# How a small helical binder meets VapC

The target is the ribonuclease VapC from Gammaproteobacteria, the toxin half of a toxin–antitoxin pair. Every structure and every binding outcome discussed here comes from computation; none has been measured at the bench.

The target's sequence: MLDTNIVSYFFRKNETVLAKLNAISLENLCISSITAAELIYGAEKRKNAKLSEMVALFLASMEIYDWNYVVAQRYGKLRAELEKSGNVMGNLDLMIAAHALSQNCILVTNDNAFQMIQNLNIENWTLMK

The starting minibinder, the first parent: MRLRSIAIRALRFFKDSGIDDEDAKILIKELEKFIKKYGNSDEDKKKIAQLIFKLLIYIVRNL

The two are predicted to dock like this:
Amino acid sequence: MLDTNIVSYFFRKNETVLAKLNAISLENLCISSITAAELIYGAEKRKNAKLSEMVALFLASMEIYDWNYVVAQRYGKLRAELEKSGNVMGNLDLMIAAHALSQNCILVTNDNAFQMIQNLNIENWTLMK
Amino acid sequence: MRLRSIAIRALRFFKDSGIDDEDAKILIKELEKFIKKYGNSDEDKKKIAQLIFKLLIYIVRNL
């Protein structure tokens, strides 16, 4: 499951992200509908016709999982646990983390804050290794 | 919607991007074939998505 930052690195021609995406089978890729929403917002905000078309084509090629009631139940428990331990994470990032856990996906991100989430498998495709 | 209509839109976008590379031209021709022949099956939809994605990677590398 790709987070929004990794998709942004793809559009910015990050060579390590491009190499990973070129090597992986598309059937092993997915995004959350939360990430889809952020990408659509980013395209609308910039008002660039070429970028908007590239985002639309990217989304049309991807498996997009809906953020649903089952994910909401996991999110609520996860958020309450993190707040009890004094840990703070952005709400959208935590929604994506709960979604990756619910789908049993590896979360692809460059944000080390996700390491605080127990049982979440993480890969950082901005790193060479 | 219509993955077939997205594929036609993608084809126009890729052609208008001025792609000159022979490998990309092969992928464009494969996309044209799938639009004409296979646009309705789940297998064809997956192949069209793969072609769109590979061409998108190519365009990003050559911007």

How does this design sit? Two of its helices do the work. From helix 1, I6 rests on the target's A60, A10 and F14 on L57, and F13 among K50, E53, M54 and L57, while R9 forms a salt bridge with E53. From helix 3, A49 and I52 meet S61, and I52 also meets L57. F53 lies among L21, L26, L29 and F58; L56 covers M54, L57 and F58; I57 reaches F10, L21 and N22; V60 reaches F10, F11, K13 and L18. Q50 touches L26, R61 pairs with E15, and L63, in the tail, meets M54. The surface is mostly greasy, with charges at its rim. Each mutant below is compared with the parent of the moment.

## 1. L63I

What happens if the last residue of the binder, L63 in the loop after helix 3, receives the substitution L63I? The change is predicted to be neutral, and the parent stays. L63 lies against the target's M54, and I63 does too, while its backbone adds a hydrogen bond to K13. The likely reason for so little change is that one greasy side chain has replaced another of the same size.

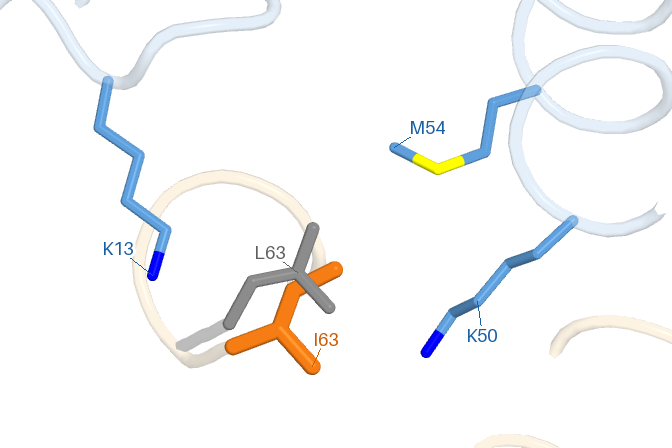
Close-up of L63I, with the old side chain gray, the new one orange and the target's K13, K50 and M54 blue. The close-ups each come from a single predicted structure, whose polar contacts are dashed; the text follows the consensus of the predictions, so the two can differ.

## 2. F53H, L56A, I57V and V60I

Now take four neighbors on helix 3 at once: F53H, L56A, I57V and V60I. Can the helix accept them together? This mutant is a much poorer predicted binder, and the parent is kept. In the parent these side chains cover a stretch of the target from F10 and L21 to M54 and F58. In the mutant the model no longer places them with confidence, so there are no new contacts to read. Lost greasy bulk, above all in L56A, may be part of the reason, but the set cannot tell us which substitution matters.

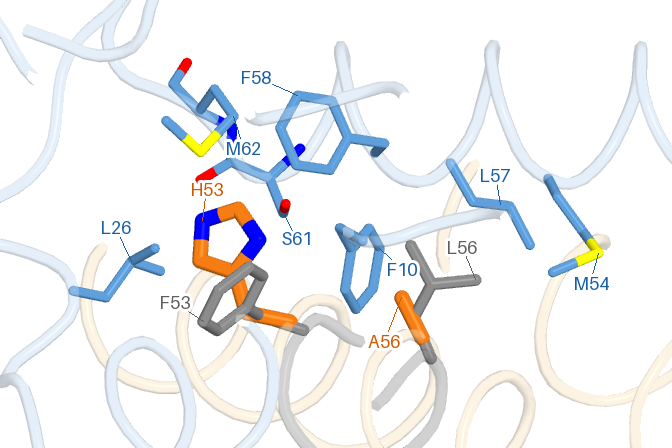
Close-up of F53H and L56A, with the mutant laid onto the parent's pose, near the target's F10, L26, M54, L57, F58, S61 and M62.

## 3. S5D

Does a negative charge near the start of helix 1 matter, as in S5D? It is predicted to be neutral, and the parent is unchanged. Neither S5 nor D5 has a lasting contact with the target. A residue that faces away from the partner can often change its polarity or charge at little cost, and that is probably the case here.

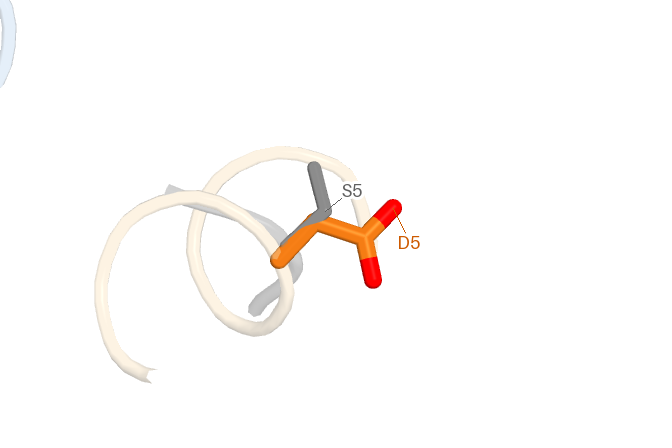
Close-up of S5D, where no target residue is close enough to be drawn.

## 4. Q50Y

Consider Q50Y, on helix 3: what does an aromatic ring do in place of a polar chain? Predicted binding is stronger, and this mutant becomes the new parent. The contacts do not say why. Q50 rests on the target's L26, whereas Y50 only grazes it. Elsewhere F53 gains M62 but gives up F58, and both A10 and F14 lose their hold on L57. On paper that looks like a loss, so the gain is best left unexplained.

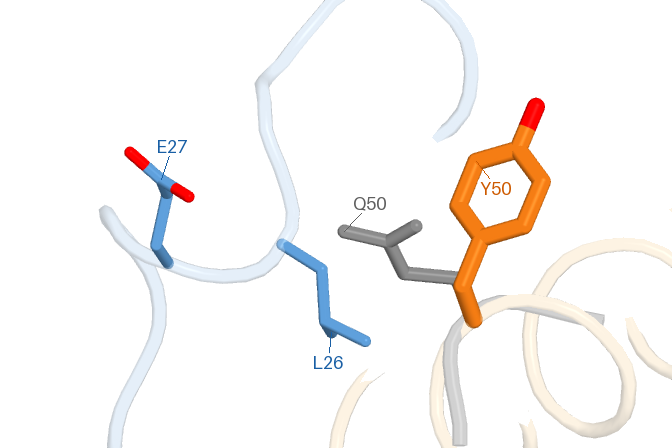
Close-up of Q50Y beside the target's L26 and E27.

## 5. L56Y

If a tyrosine is welcome at one point on helix 3, is it welcome two turns or so further along, as L56Y? Here the substitution is computed to be strongly unfavorable, and the parent remains. L56 sits on the target's M54, L57 and F58, a wholly greasy patch. With Y56 the model finds no dependable placement at all. A plausible reading is that the larger, partly polar side chain does not fit where leucine did.

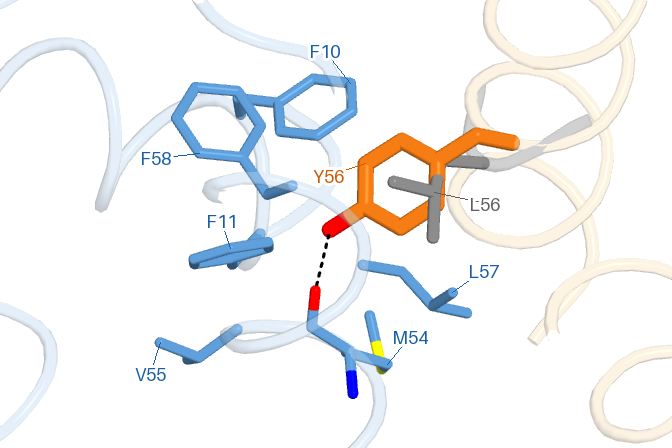
Close-up of L56Y near the target's F10, F11, M54, V55, L57 and F58.

## 6. L63Q

Return to the tail. What if L63 becomes polar, as L63Q? This mutant is a better predicted binder and is carried forward as the parent. L63 makes only light contact with K13, K50 and M54; Q63 touches K13 and K50 just as lightly, and trades M54 for F11. Elsewhere, I59 comes to rest on M54. Perhaps a polar side chain suits a spot beside two lysines better than a greasy one, which would also fit the lack of change with L63I.

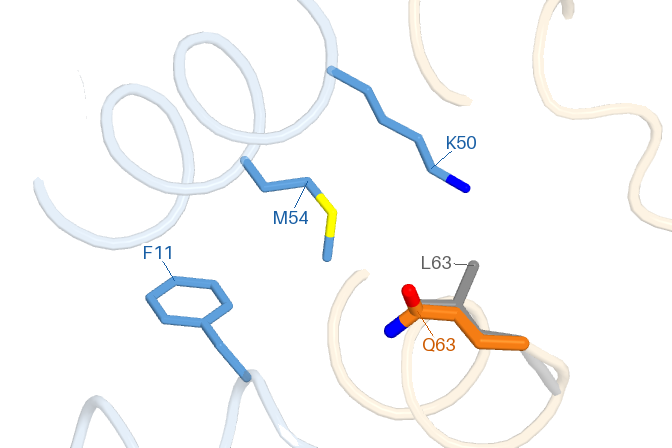
Close-up of L63Q near the target's F11, K50 and M54.

## 7. V60I

Is there room for one more carbon near the end of helix 3, in V60I? The substitution is predicted to be neutral, so the parent holds. I60 keeps all of V60's neighbors, F10, F11, K13 and L18, and adds M54, while I59 lets go of that same M54. The exchange looks even, which probably explains the even result.

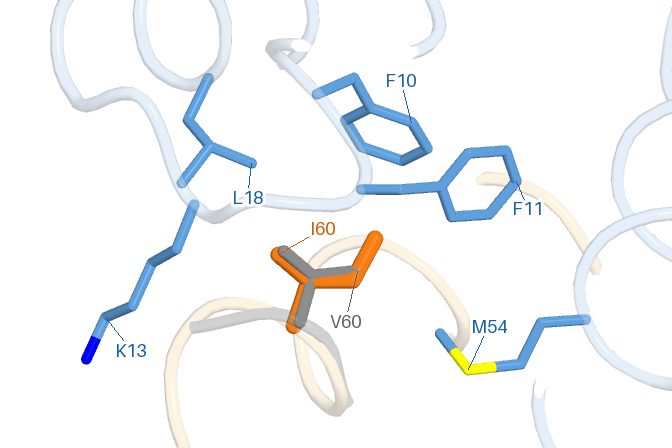
Close-up of V60I among the target's F10, F11, K13, L18 and M54.

## 8. F14Y, K45N, F53L and R61K

What do four scattered substitutions do together: F14Y on helix 1, with K45N, F53L and R61K on helix 3? The combination is expected to hurt, and the parent stays. F14's faint touch on L57 disappears in Y14. L53 loses L21, L26 and L29, keeps M62 and gains F58. K61 keeps the backbone hydrogen bond to K13 but drops L18 and N22. K45 meets nothing before or after. R9 also loses its packing on E53. The smaller, non-aromatic L53 covers less of the target, a possible cause, though the blame cannot be assigned.

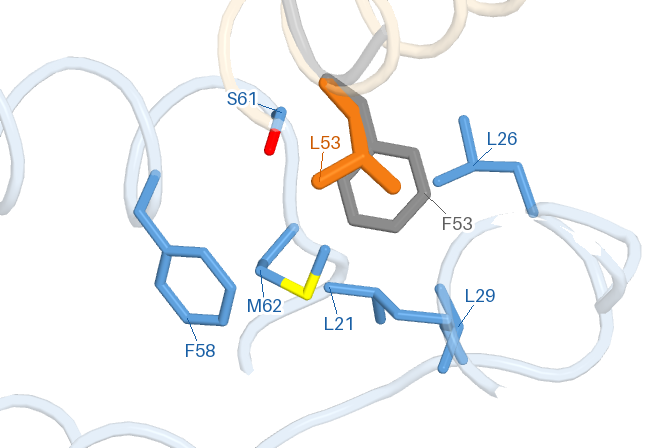
Close-up of F53L near the target's L21, L26, L29, F58, S61 and M62.

## 9. I6M, I19V, I28A and F53H

Another set of four: I6M on helix 1, I19V in a loop, I28A on helix 2 and F53H on helix 3. What does the model make of it? Predicted binding is stronger, and this mutant is the new parent. I6 only brushes A60, whereas the longer M6 lies on A56, L57 and A60. H53 gives up L29 and M62, keeps L21 and L26, and its side chain hydrogen-bonds to the backbone of L21. Positions 19 and 28 meet nothing in either version. Q63's side chain also gains a hydrogen bond to the backbone of F11. M6 and H53 are the likelier contributors, but nothing here separates them.

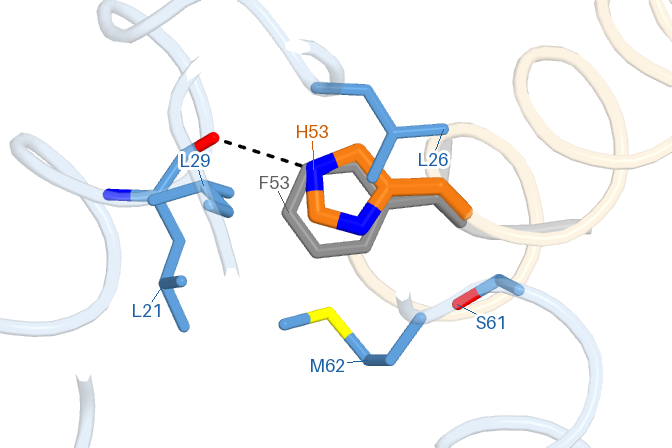
Close-up of F53H near the target's L21, L26, L29, S61 and M62.

## 10. R61K

Does it matter which positive side chain stands near the end of helix 3? With R61K, the effect is predicted to be neutral, and the parent is unchanged. Both residues lie on the target's L18, and both hydrogen-bond to K13 through their own backbone, a bond that does not depend on the side chain. The charge is also the same, so the swap probably changes little that counts.

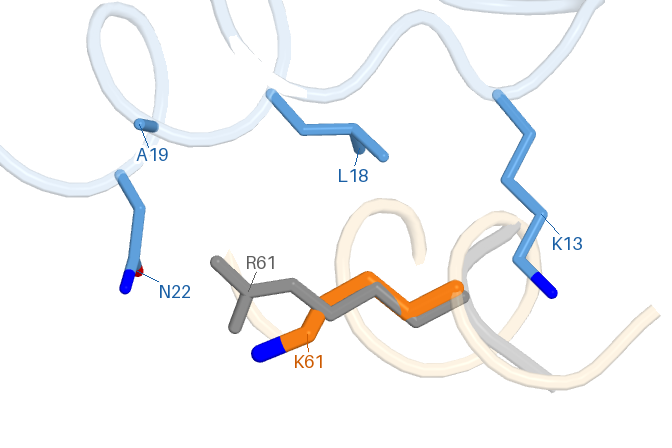
Close-up of R61K near the target's K13, L18, A19 and N22.

## 11. F13I

Can a branched, greasy residue stand in for the aromatic one on helix 1, as F13I? The mutant is a poorer predicted binder, and the parent is retained. F13 spans K50, E53, M54 and L57; I13 holds only E53 and L57. L3 picks up A60, but Q63 loses its hydrogen bond to the backbone of F11. The simplest inference is that isoleucine is too small to cover what the phenyl ring covers.

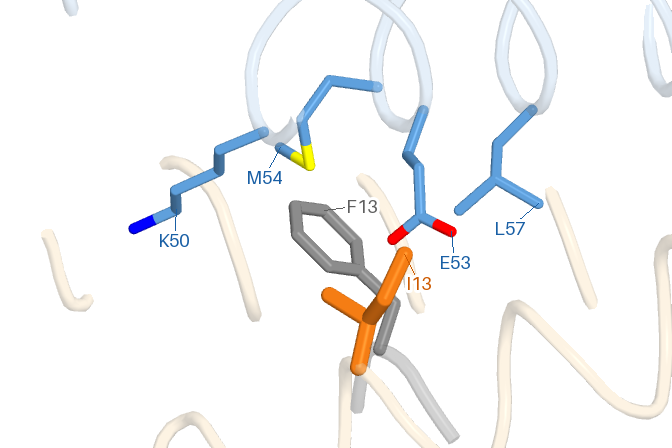
Close-up of F13I near the target's K50, E53, M54 and L57.

## 12. K33R

What of a like-for-like charge on helix 2, K33R? It is predicted to be neutral, and the parent stands. Neither K33 nor R33 has a stable contact with the target, and the charge is conserved, so there is little for the substitution to alter.

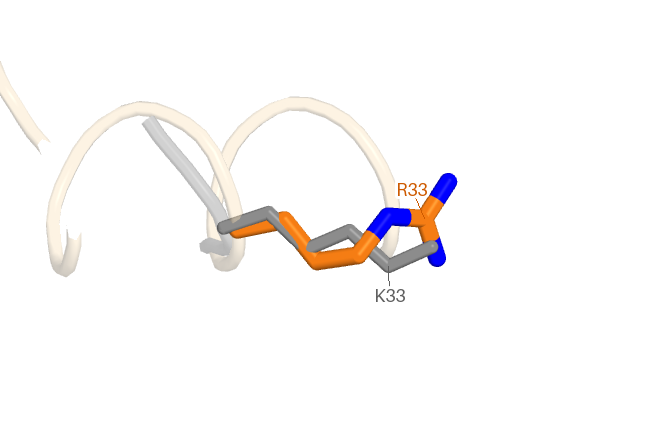
Close-up of K33R, where no target residue is close enough to be drawn.

## 13. K45N

And if a charge is removed, as in K45N at the start of helix 3? Again the predicted effect is neutral, and the parent is kept. K45 and N45 both stay clear of the target. L3 does gain a contact with A60, with no visible benefit. The charge at 45 is probably too remote to matter.

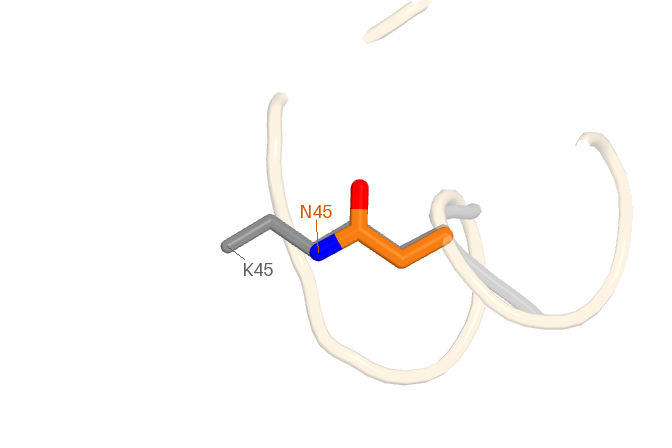
Close-up of K45N, where no target residue is close enough to be drawn.

## 14. M6I, F13E, Y50L and I57F

Consider four substitutions within the interface: M6I and F13E on helix 1, Y50L and I57F on helix 3. How does the surface respond? Predicted binding is much weaker, and the parent stays. I6 keeps only A60. E13 forms a salt bridge with K50 but brings its negative charge near E53, and loses M54. L50 settles more firmly on L26. F57 gains L18 but loses F10 and L21. The hydrogen bonds from H53 to L21 and from K54 to N22 vanish too. Like charges at E13 and E53 may contribute, but the four cannot be untangled.

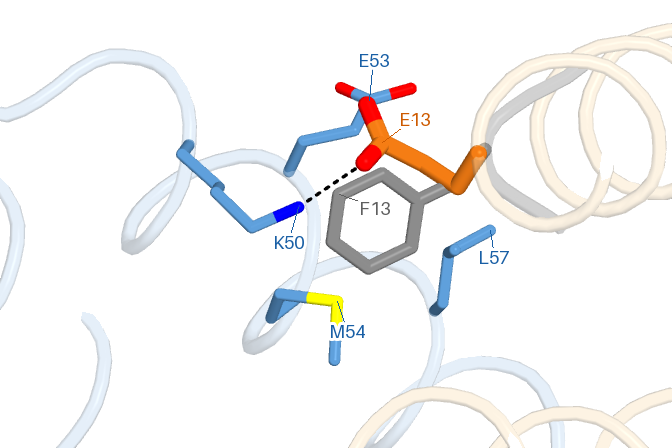
Close-up of F13E near the target's K50, E53, M54 and L57.

## 15. E32L

Would a greasy residue on helix 2 help, as E32L? It is predicted to be neutral, and the parent does not change. Neither E32 nor L32 meets the target, so the new side chain probably has nothing there to cover.

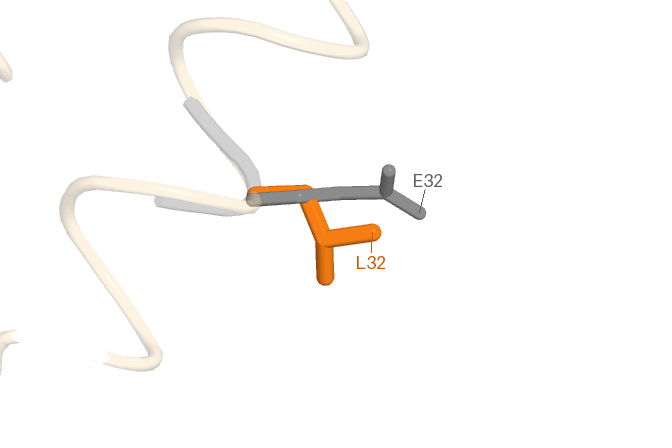
Close-up of E32L, where no target residue is close enough to be drawn.

## 16. Y58L

Last, Y58L, on helix 3 but turned away from the target: does it count? The prediction is neutral, and the parent stands. Neither Y58 nor L58 makes a lasting contact. Yet V60 loses L18, R61 its backbone bond to K13, and Q63 its bond to F11. Why those losses cost nothing, the contacts do not explain.

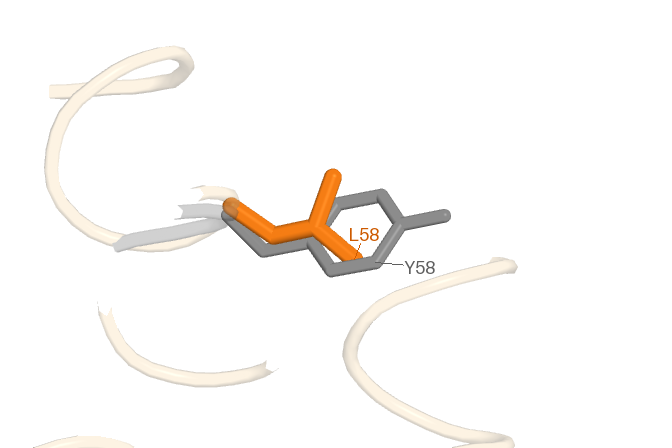
Close-up of Y58L, where no target residue is close enough to be drawn.

## The best design, and what this target wants

The best design is the mutant from the ninth trial, which carries I6M, I19V, I28A, Q50Y, F53H and L63Q relative to the start. It is a far better predicted binder than the starting design, and its interface is modelled with confidence.

The best design's sequence: MRLRSMAIRALRFFKDSGVDDEDAKILAKELEKFIKKYGNSDEDKKKIAYLIHKLLIYIVRNQ

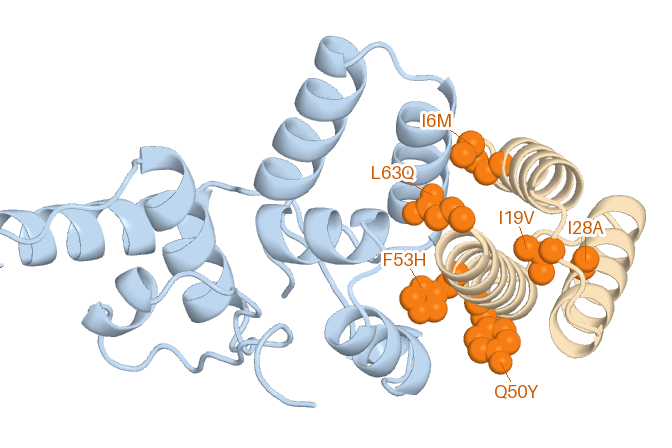
The whole complex, with the target pale blue, the binder pale orange, and the side chains that differ from the start shown as orange spheres.

What, then, do the predictions favor? On helix 1, they favor an aromatic side chain at 13, lying over K50, E53, M54 and L57: isoleucine is poorer there, and glutamate appears only in a set that fails. Methionine at 6 covers more of A56, L57 and A60 than isoleucine, though its benefit was never isolated. R9 offers a charge partner to E53.

On helix 3, position 56 wants leucine against M54, L57 and F58. Tyrosine is strongly disfavored, and alanine is suspect only by association. I57 serves well against F10, L21 and N22; valine and phenylalanine there were tried only within failing sets. Position 60 accepts valine or isoleucine, and 61 arginine or lysine. Tyrosine at 50 is favored over glutamine, for reasons the contacts leave open. Histidine at 53 can bond to the backbone of L21, but it appears in both a failing set and a successful one, so its value may depend on its company. At the tail, glutamine at 63 is favored over leucine near K13 and K50.

Positions 5, 32, 33, 45 and 58 tolerate the substitutions tried, so they are poor places to seek stronger binding. What to avoid is shrinking the ring at 13, crowding the greasy patch under 56, or changing several interface residues at once and expecting to learn which one mattered.